Our target was an SXP/RAL-2 family protein from Strongylidae, with an Ani s 5-like cation-binding domain: MRAFIFATLLVALCYADDSSLFIDELEELVPSMQDKNELEGLEEDETMIRYDKKKKLDEILARQSEDIKKAYAMQVEREKLKHRENFEKKMVKATNPAVKEYLQQIEAINNDLSISEQSAKEKIKNVGLTTFPQV

We started from this 65-residue minibinder: SNYTEEEKRQTKLFAQMMVEILAGPDDDELMDEAQRLLRAEDDPDKVMRILMDFIAKLKRARAAR

Computed backbone of the complex, before any changes:
Amino acid sequence: MRAFIFATLLVALCYADDSSLFIDELEELVPSMQDKNELEGLEEDETMIRYDKKKKLDEILARQSEDIKKAYAMQVEREKLKHRENFEKKMVKATNPAVKEYLQQIEAINNDLSISEQSAKEKIKNVGLTTFPQV
Amino acid sequence: SNYTEEEKRQTKLFAQMMVEILAGPDDDELMDEAQRLLRAEDDPDKVMRILMDFIAKLKRARAAR
């Protein structure tokens, strides 16, 4: 296997695990094992459109206590701030315009609720294949 | 060496780009080390080894957190 193709696939796999729906954050907070299992199944589903995942997530959240809803909201805001700061730091540190373009395209794909995780993984792979040199 | 000068240049550029992409805000020390090694290396096989070692170190560091 050519090393560039292998490294490109590894990068795609690393970014494919980056979810913008914050399902893990709720899973850690809910007391019910049934709710934990439902959330785990929702996160692992790669074919469901992200919008539909968010609707199901919101339904699970809606039946939680006010304390859990507040804790989840605080954790989501903390994760959103962390993500934005990480993205901005990477954009400032990137010296190569192709890296900047890659990061922006990946950010857009990760925020796109109209696609599934399977589709997101394909789009991320294609961005890498069209952006970086192939030797 | 069985690589052209263009292949050497592109391999190094690719590895440097990948290190920039994969490093997060907590990975500055690992990123800086990898970039130092990449700047000093022109052999594509060794360049790819530096990249793969960086990826392995990155995964271990993140698992420890």

Let's look at the site. The binder's first helix lay against the target's hydrophobic N-terminal stretch, its tail from F132 to V135, and the region around T95 and V99. The second helix met target K93, and the third reached the N-terminal stretch. All structures and binding effects here were computed, not measured. Each trial altered the best design so far, which I'll call the parent.

## Trial 1: G24Q

So here's the deal with G24Q: it was predicted to bind worse. This binder loop glycine had no steady target contact, and the variant could not be placed reliably. Perhaps the loop needed glycine's backbone freedom.

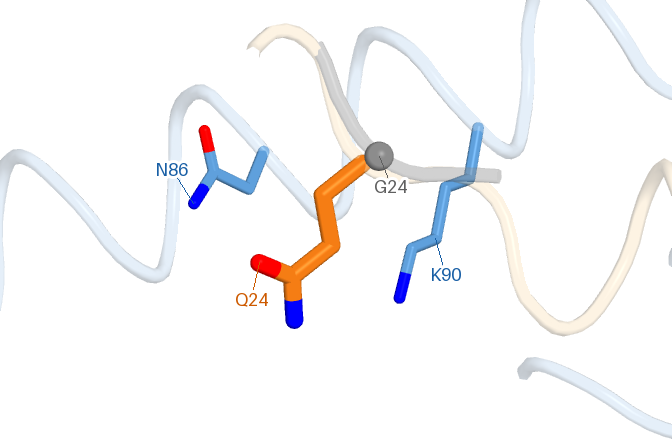
G24Q, with the old residue in gray, the new in orange, and target N86 and K90 in blue. Only one of the repeated predictions is pictured each time, with dashes for its possible hydrogen bonds; the text goes by what most predictions agree on, which may be fewer bonds.

## Trial 2: E5P

Given E5P, the model expected essentially unaltered binding. Neither residue engaged the target from this spot early in the first helix, where proline is often tolerated. The parent stayed, as it did after every tie or loss.

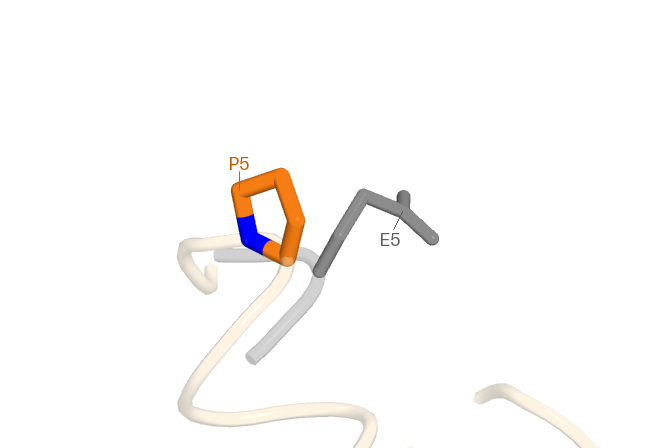
E5P, with no target residue near enough to draw.

## Trial 3: T11L

When the binder carried T11L, its predicted affinity held steady. Threonine had grazed target V135 from the first helix, and leucine rested against it more fully, apparently to little effect.

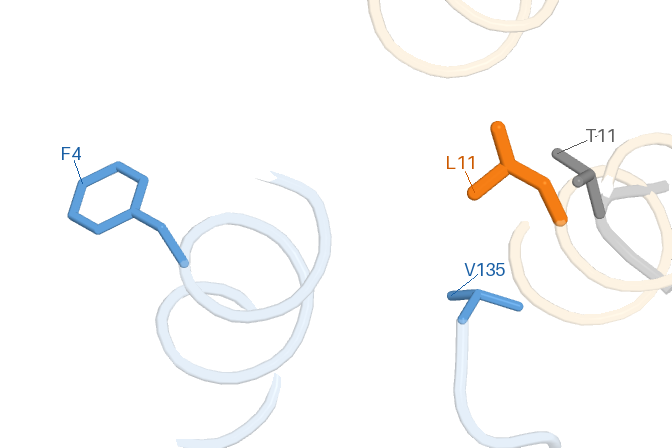
T11L beside target F4 and V135.

## Trial 4: D28P and L51F

The computed effect of D28P with L51F was severely detrimental. Binder D28 had formed a salt bridge with target K93, while L51, in the third helix, had brushed target A7. No dependable complex emerged. Proline removed the charge and may have disturbed the second helix, but either substitution could have been responsible.

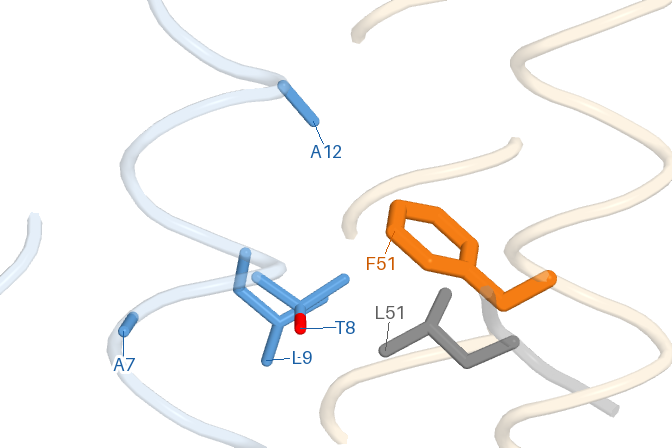
L51F with target A7, T8, L9 and A12.

## Trial 5: E7R

Given E7R, the variant was expected to roughly equal the parent in binding. Both side chains only skimmed target V135 from the first helix, which may be why reversing the charge mattered so little.

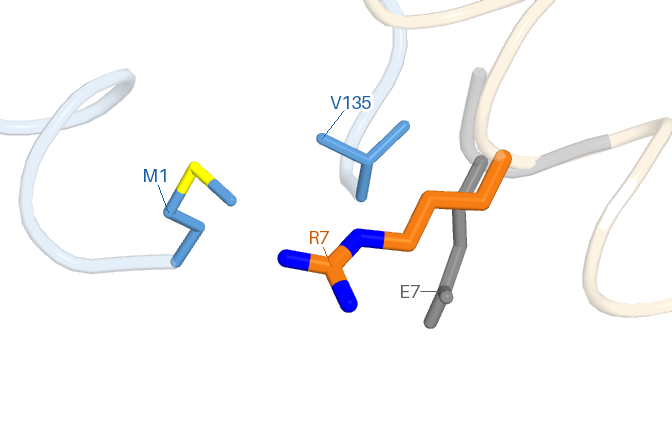
E7R near target M1 and V135.

## Trial 6: M52A

When M52A went into the third helix, modelled affinity held. Alanine gave up methionine's contact with target F6, but binder F14 picked up that ring, possibly compensating.

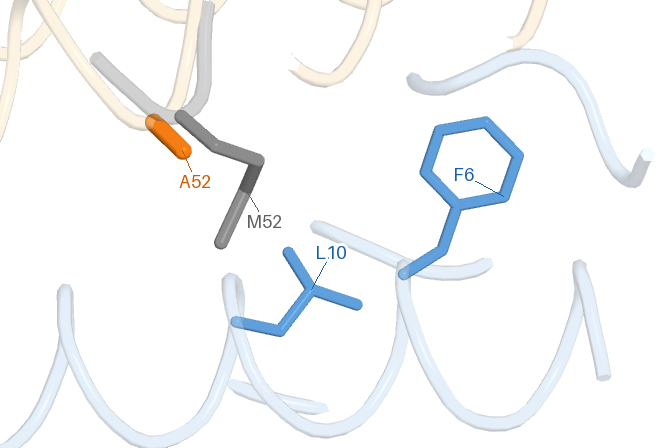
M52A with target F6 and L10.

## Trial 7: E20K

Here's the deal with E20K: predicted binding was far worse. From the first helix, glutamate had hydrogen-bonded to both the backbone and side chain of target T95 and leaned on V99. Lysine cannot accept hydrogen bonds as a carboxylate does, a likely reason the variant found no convincing placement.

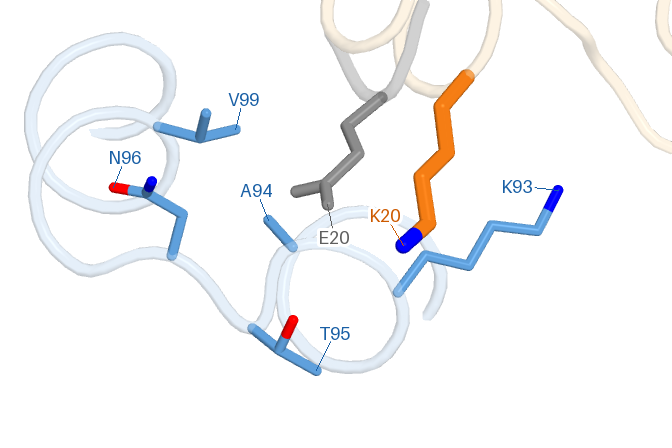
E20K among target K93, T95, N96 and V99.

## Trial 8: Q10N

Given Q10N, the model expected improved binding. Glutamine, in the first helix, had rested against target P133 and V135. Asparagine kept P133 and traded the V135 contact for a hydrogen bond to the backbone of Q134. One carbon shorter, it probably held its amide at a better distance from the tail. This became the parent.

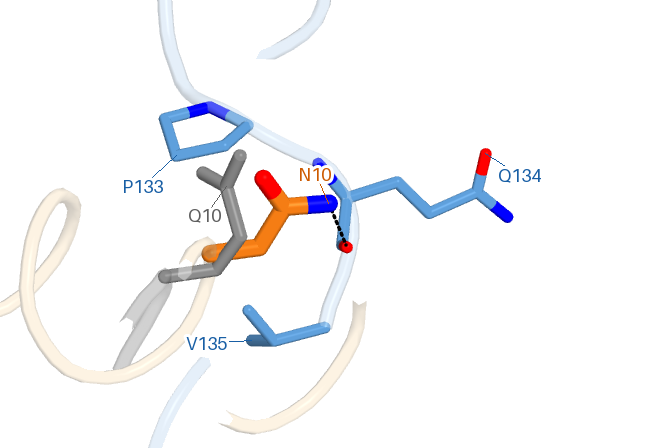
Q10N beside target P133, Q134 and V135.

## Trial 9: T11I

With the binder carrying T11I, predicted affinity stayed level. Isoleucine turned a glancing touch on target V135 into closer packing, but binder F14 lost target P133 and binder M18 lost target F132. Those changes may have cancelled out, and threonine stayed.

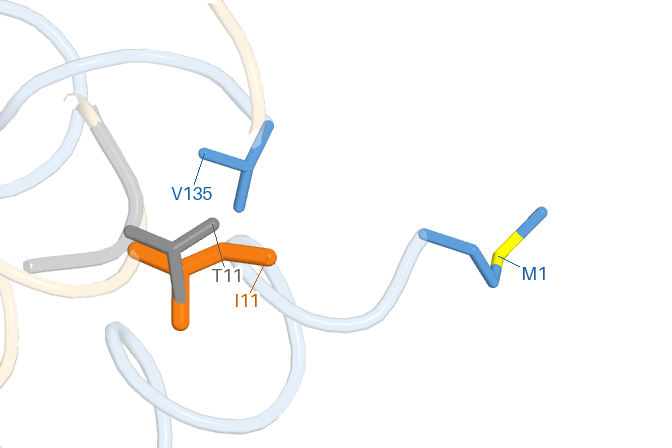
T11I near target M1 and V135.

## Trial 10: Y3M

From Y3M, no real effect on affinity was expected. Tyrosine, in the binder's opening loop, had no steady partner, and methionine only just reached target V135.

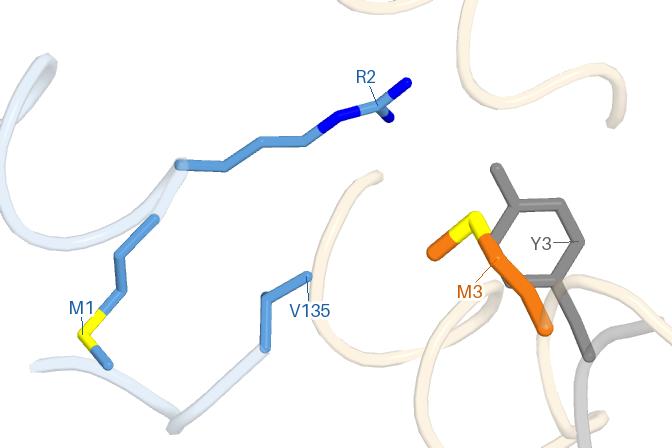
Y3M with target M1, R2 and V135.

## Trial 11: F14N

Given F14N, the variant was expected to surpass the parent in binding. Asparagine preserved this first-helix position's contacts with target F132 and P133, added F6, and hydrogen-bonded to the P133 backbone. Binder M17 gained target N96 and binder M18 gained target F6 and L9, although binder I21 lost target F132.

Why would a small amide beat an aromatic ring? Loops often leave backbone groups unpaired, and asparagine could satisfy one where phenylalanine could not, which plausibly helped. The substitution joined Q10N in the parent.

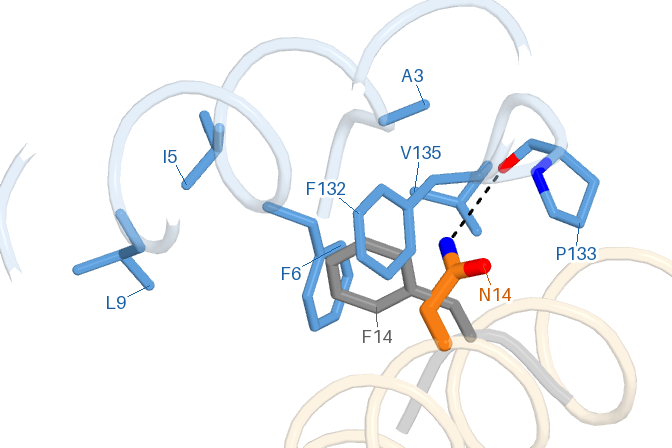
F14N among target F6, L9, F132 and P133.

## Trial 12: D28F

When D28F went into the second helix, computed affinity rose. In this parent, aspartate had only fleeting contact with target K93. Phenylalanine lay against both K90 and K93, probably exploiting the long hydrocarbon stems beneath their charges. Hydrogen bonds also appeared from the binder's A23 backbone to target K90 and from binder Y3 to target R2, while binder E7 settled against target V135. This was carried forward.

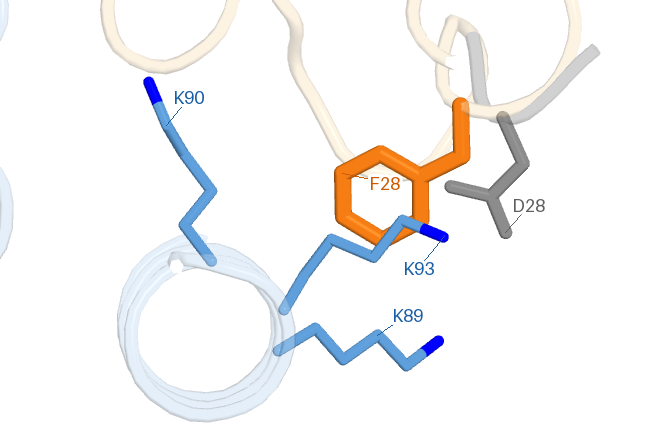
D28F beside target K89, K90 and K93.

## Trial 13: F28D and Q35L

The story with F28D plus Q35L was weaker predicted binding. Aspartate formed a salt bridge with target K93, but the ring's packing went, along with binder A23's bond to target K90 and binder D32's salt bridge to K93. Position 35, also in the second helix, had no steady contact either way. Since this reversed the previous substitution, losing phenylalanine was the likelier cause.

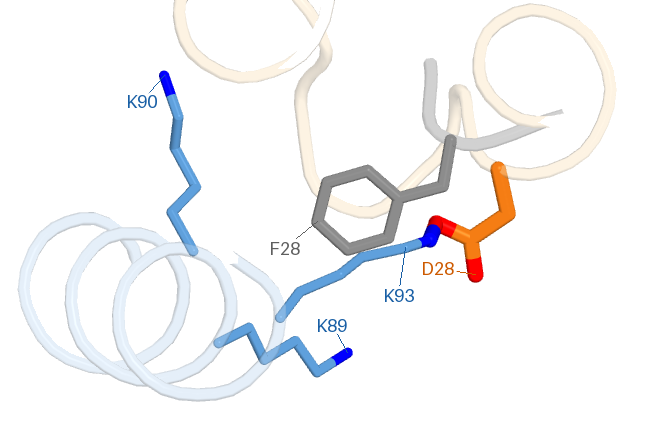
F28D beside target K89, K90 and K93.

## Trial 14: N10D and L22Q

Given N10D and L22Q, both in the first helix, the model expected greatly diminished binding. Binder N10 had bonded to the target's Q134 backbone, and binder L22 had lightly touched target L13 and K90. The variant gave no trustworthy arrangement. Losing a hydrogen-bond donor, making a hydrophobic position polar, or both might explain it.

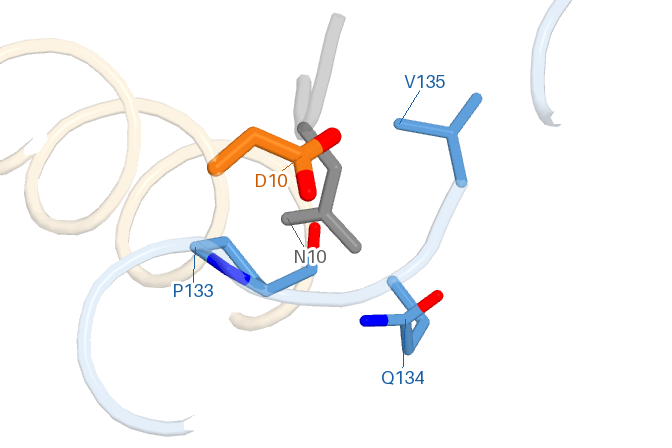
N10D, overlaid on the parent's pose, with target P133, Q134 and V135.

## Trial 15: Y3K and I21F

When the binder carried Y3K and I21F, predicted affinity fell steeply. Lysine lost tyrosine's hydrogen bond to target R2. In the first helix, phenylalanine kept target Y102 and the backbone bond to K90, but exchanged V99 and F132 for L10, C14, L103 and I106. Binder A23 also lost its bond to target K90. Reaching more residues was no guarantee of improvement, though I can't separate the two substitutions.

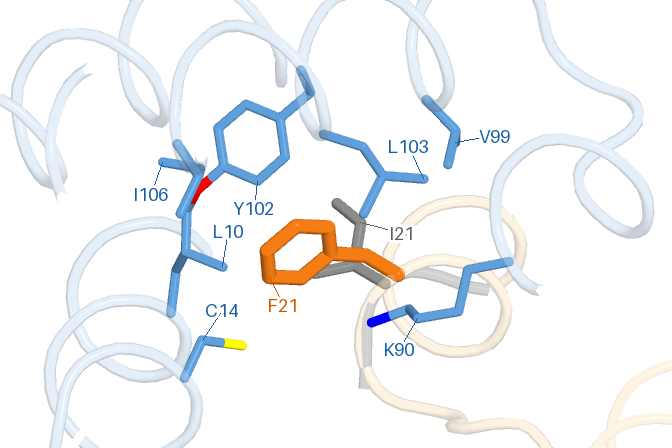
I21F among target L10, C14, V99, Y102, L103 and I106.

## Trial 16: D32T

The modelled effect of D32T on affinity was detrimental. Aspartate had formed a salt bridge from the second helix to target K93, whereas neutral threonine made no lasting contact. Binder Y3, L13 and A23 lost contacts too, suggesting that the charge pair helped steady the wider interface.

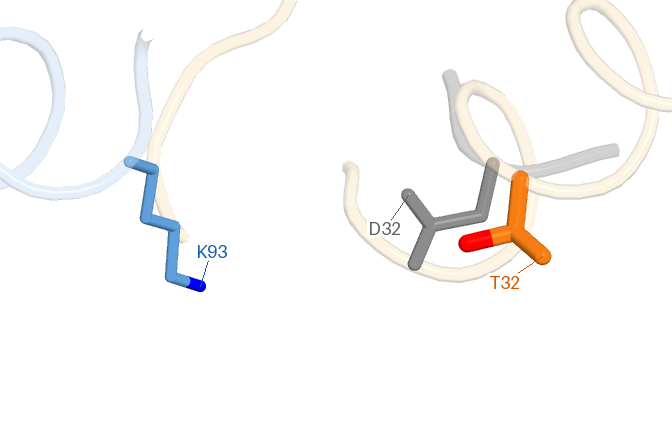
D32T with target K93.

## Trial 17: N14I and F28Y

Given N14I and F28Y, the variant was expected to fall short of the parent in binding. Isoleucine touched target F4, F132, P133 and V135 but lacked asparagine's hydrogen bond. Tyrosine kept the contact with target K93 and bonded to the backbones of K89 and K90. The binder shifted, and its E7, M17 and A23 lost contacts. Either substitution might have driven that.

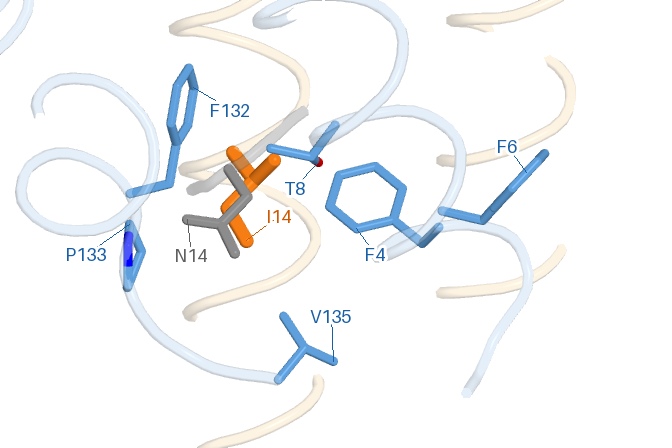
N14I among target F4, F132, P133 and V135.

## Trial 18: T11I and M31Q

When T11I and M31Q went in together, predicted affinity rose, and both were kept. Isoleucine again sat more firmly against target V135, and glutamine, in the second helix, lay against target K93 as methionine had. Binder Y3 lost its bond to target R2. These contacts didn't clearly explain the gain. T11I alone had been neutral, but in a different parent, so neither substitution earned sole credit.

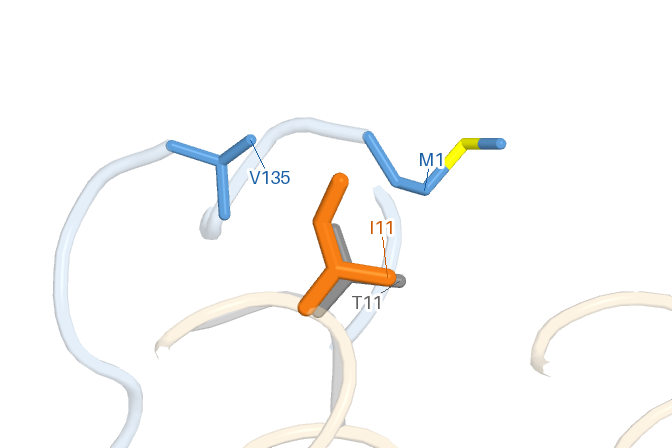
T11I with target M1 and V135.

## What this target wants

The best design carried Q10N, T11I, F14N, D28F and M31Q, and was predicted to bind far better than the start, with a confidently modelled interface: SNYTEEEKRNIKLNAQMMVEILAGPDDFELQDEAQRLLRAEDDPDKVMRILMDFIAKLKRARAAR

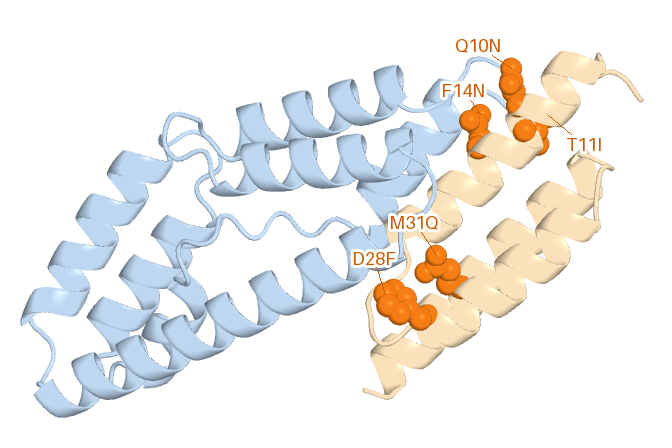
The final complex, with the target pale blue, the binder pale orange, and side chains changed from the start as orange spheres.

So what should you take home? Along the target's tail, the predictions favored short amides at binder positions 10 and 14, hydrogen-bonded to the backbone of target Q134 and P133. At position 20 they favored glutamate, facing target T95. Around these, binder M17, M18, I21 and L22 formed a hydrophobic surface for target F6, L10, V99, Y102 and F132, though none was varied alone.

At the target's lysines, K89, K90 and K93, the predictions favored a division of labor: phenylalanine at binder position 28 for packing, aspartate at 32 for the salt bridge, and the backbone at 21 and 23 for hydrogen bonds, with glycine kept at 24.

They disfavored lysine at binder position 20, glutamine at 24 and threonine at 32. Proline at 28, aspartate at 10, isoleucine at 14 and phenylalanine at 21 also warranted caution, as did their accompanying substitutions, though each was tried only in a pair. Single substitutions at 3, 5, 7, 11 and 52 made little predicted difference.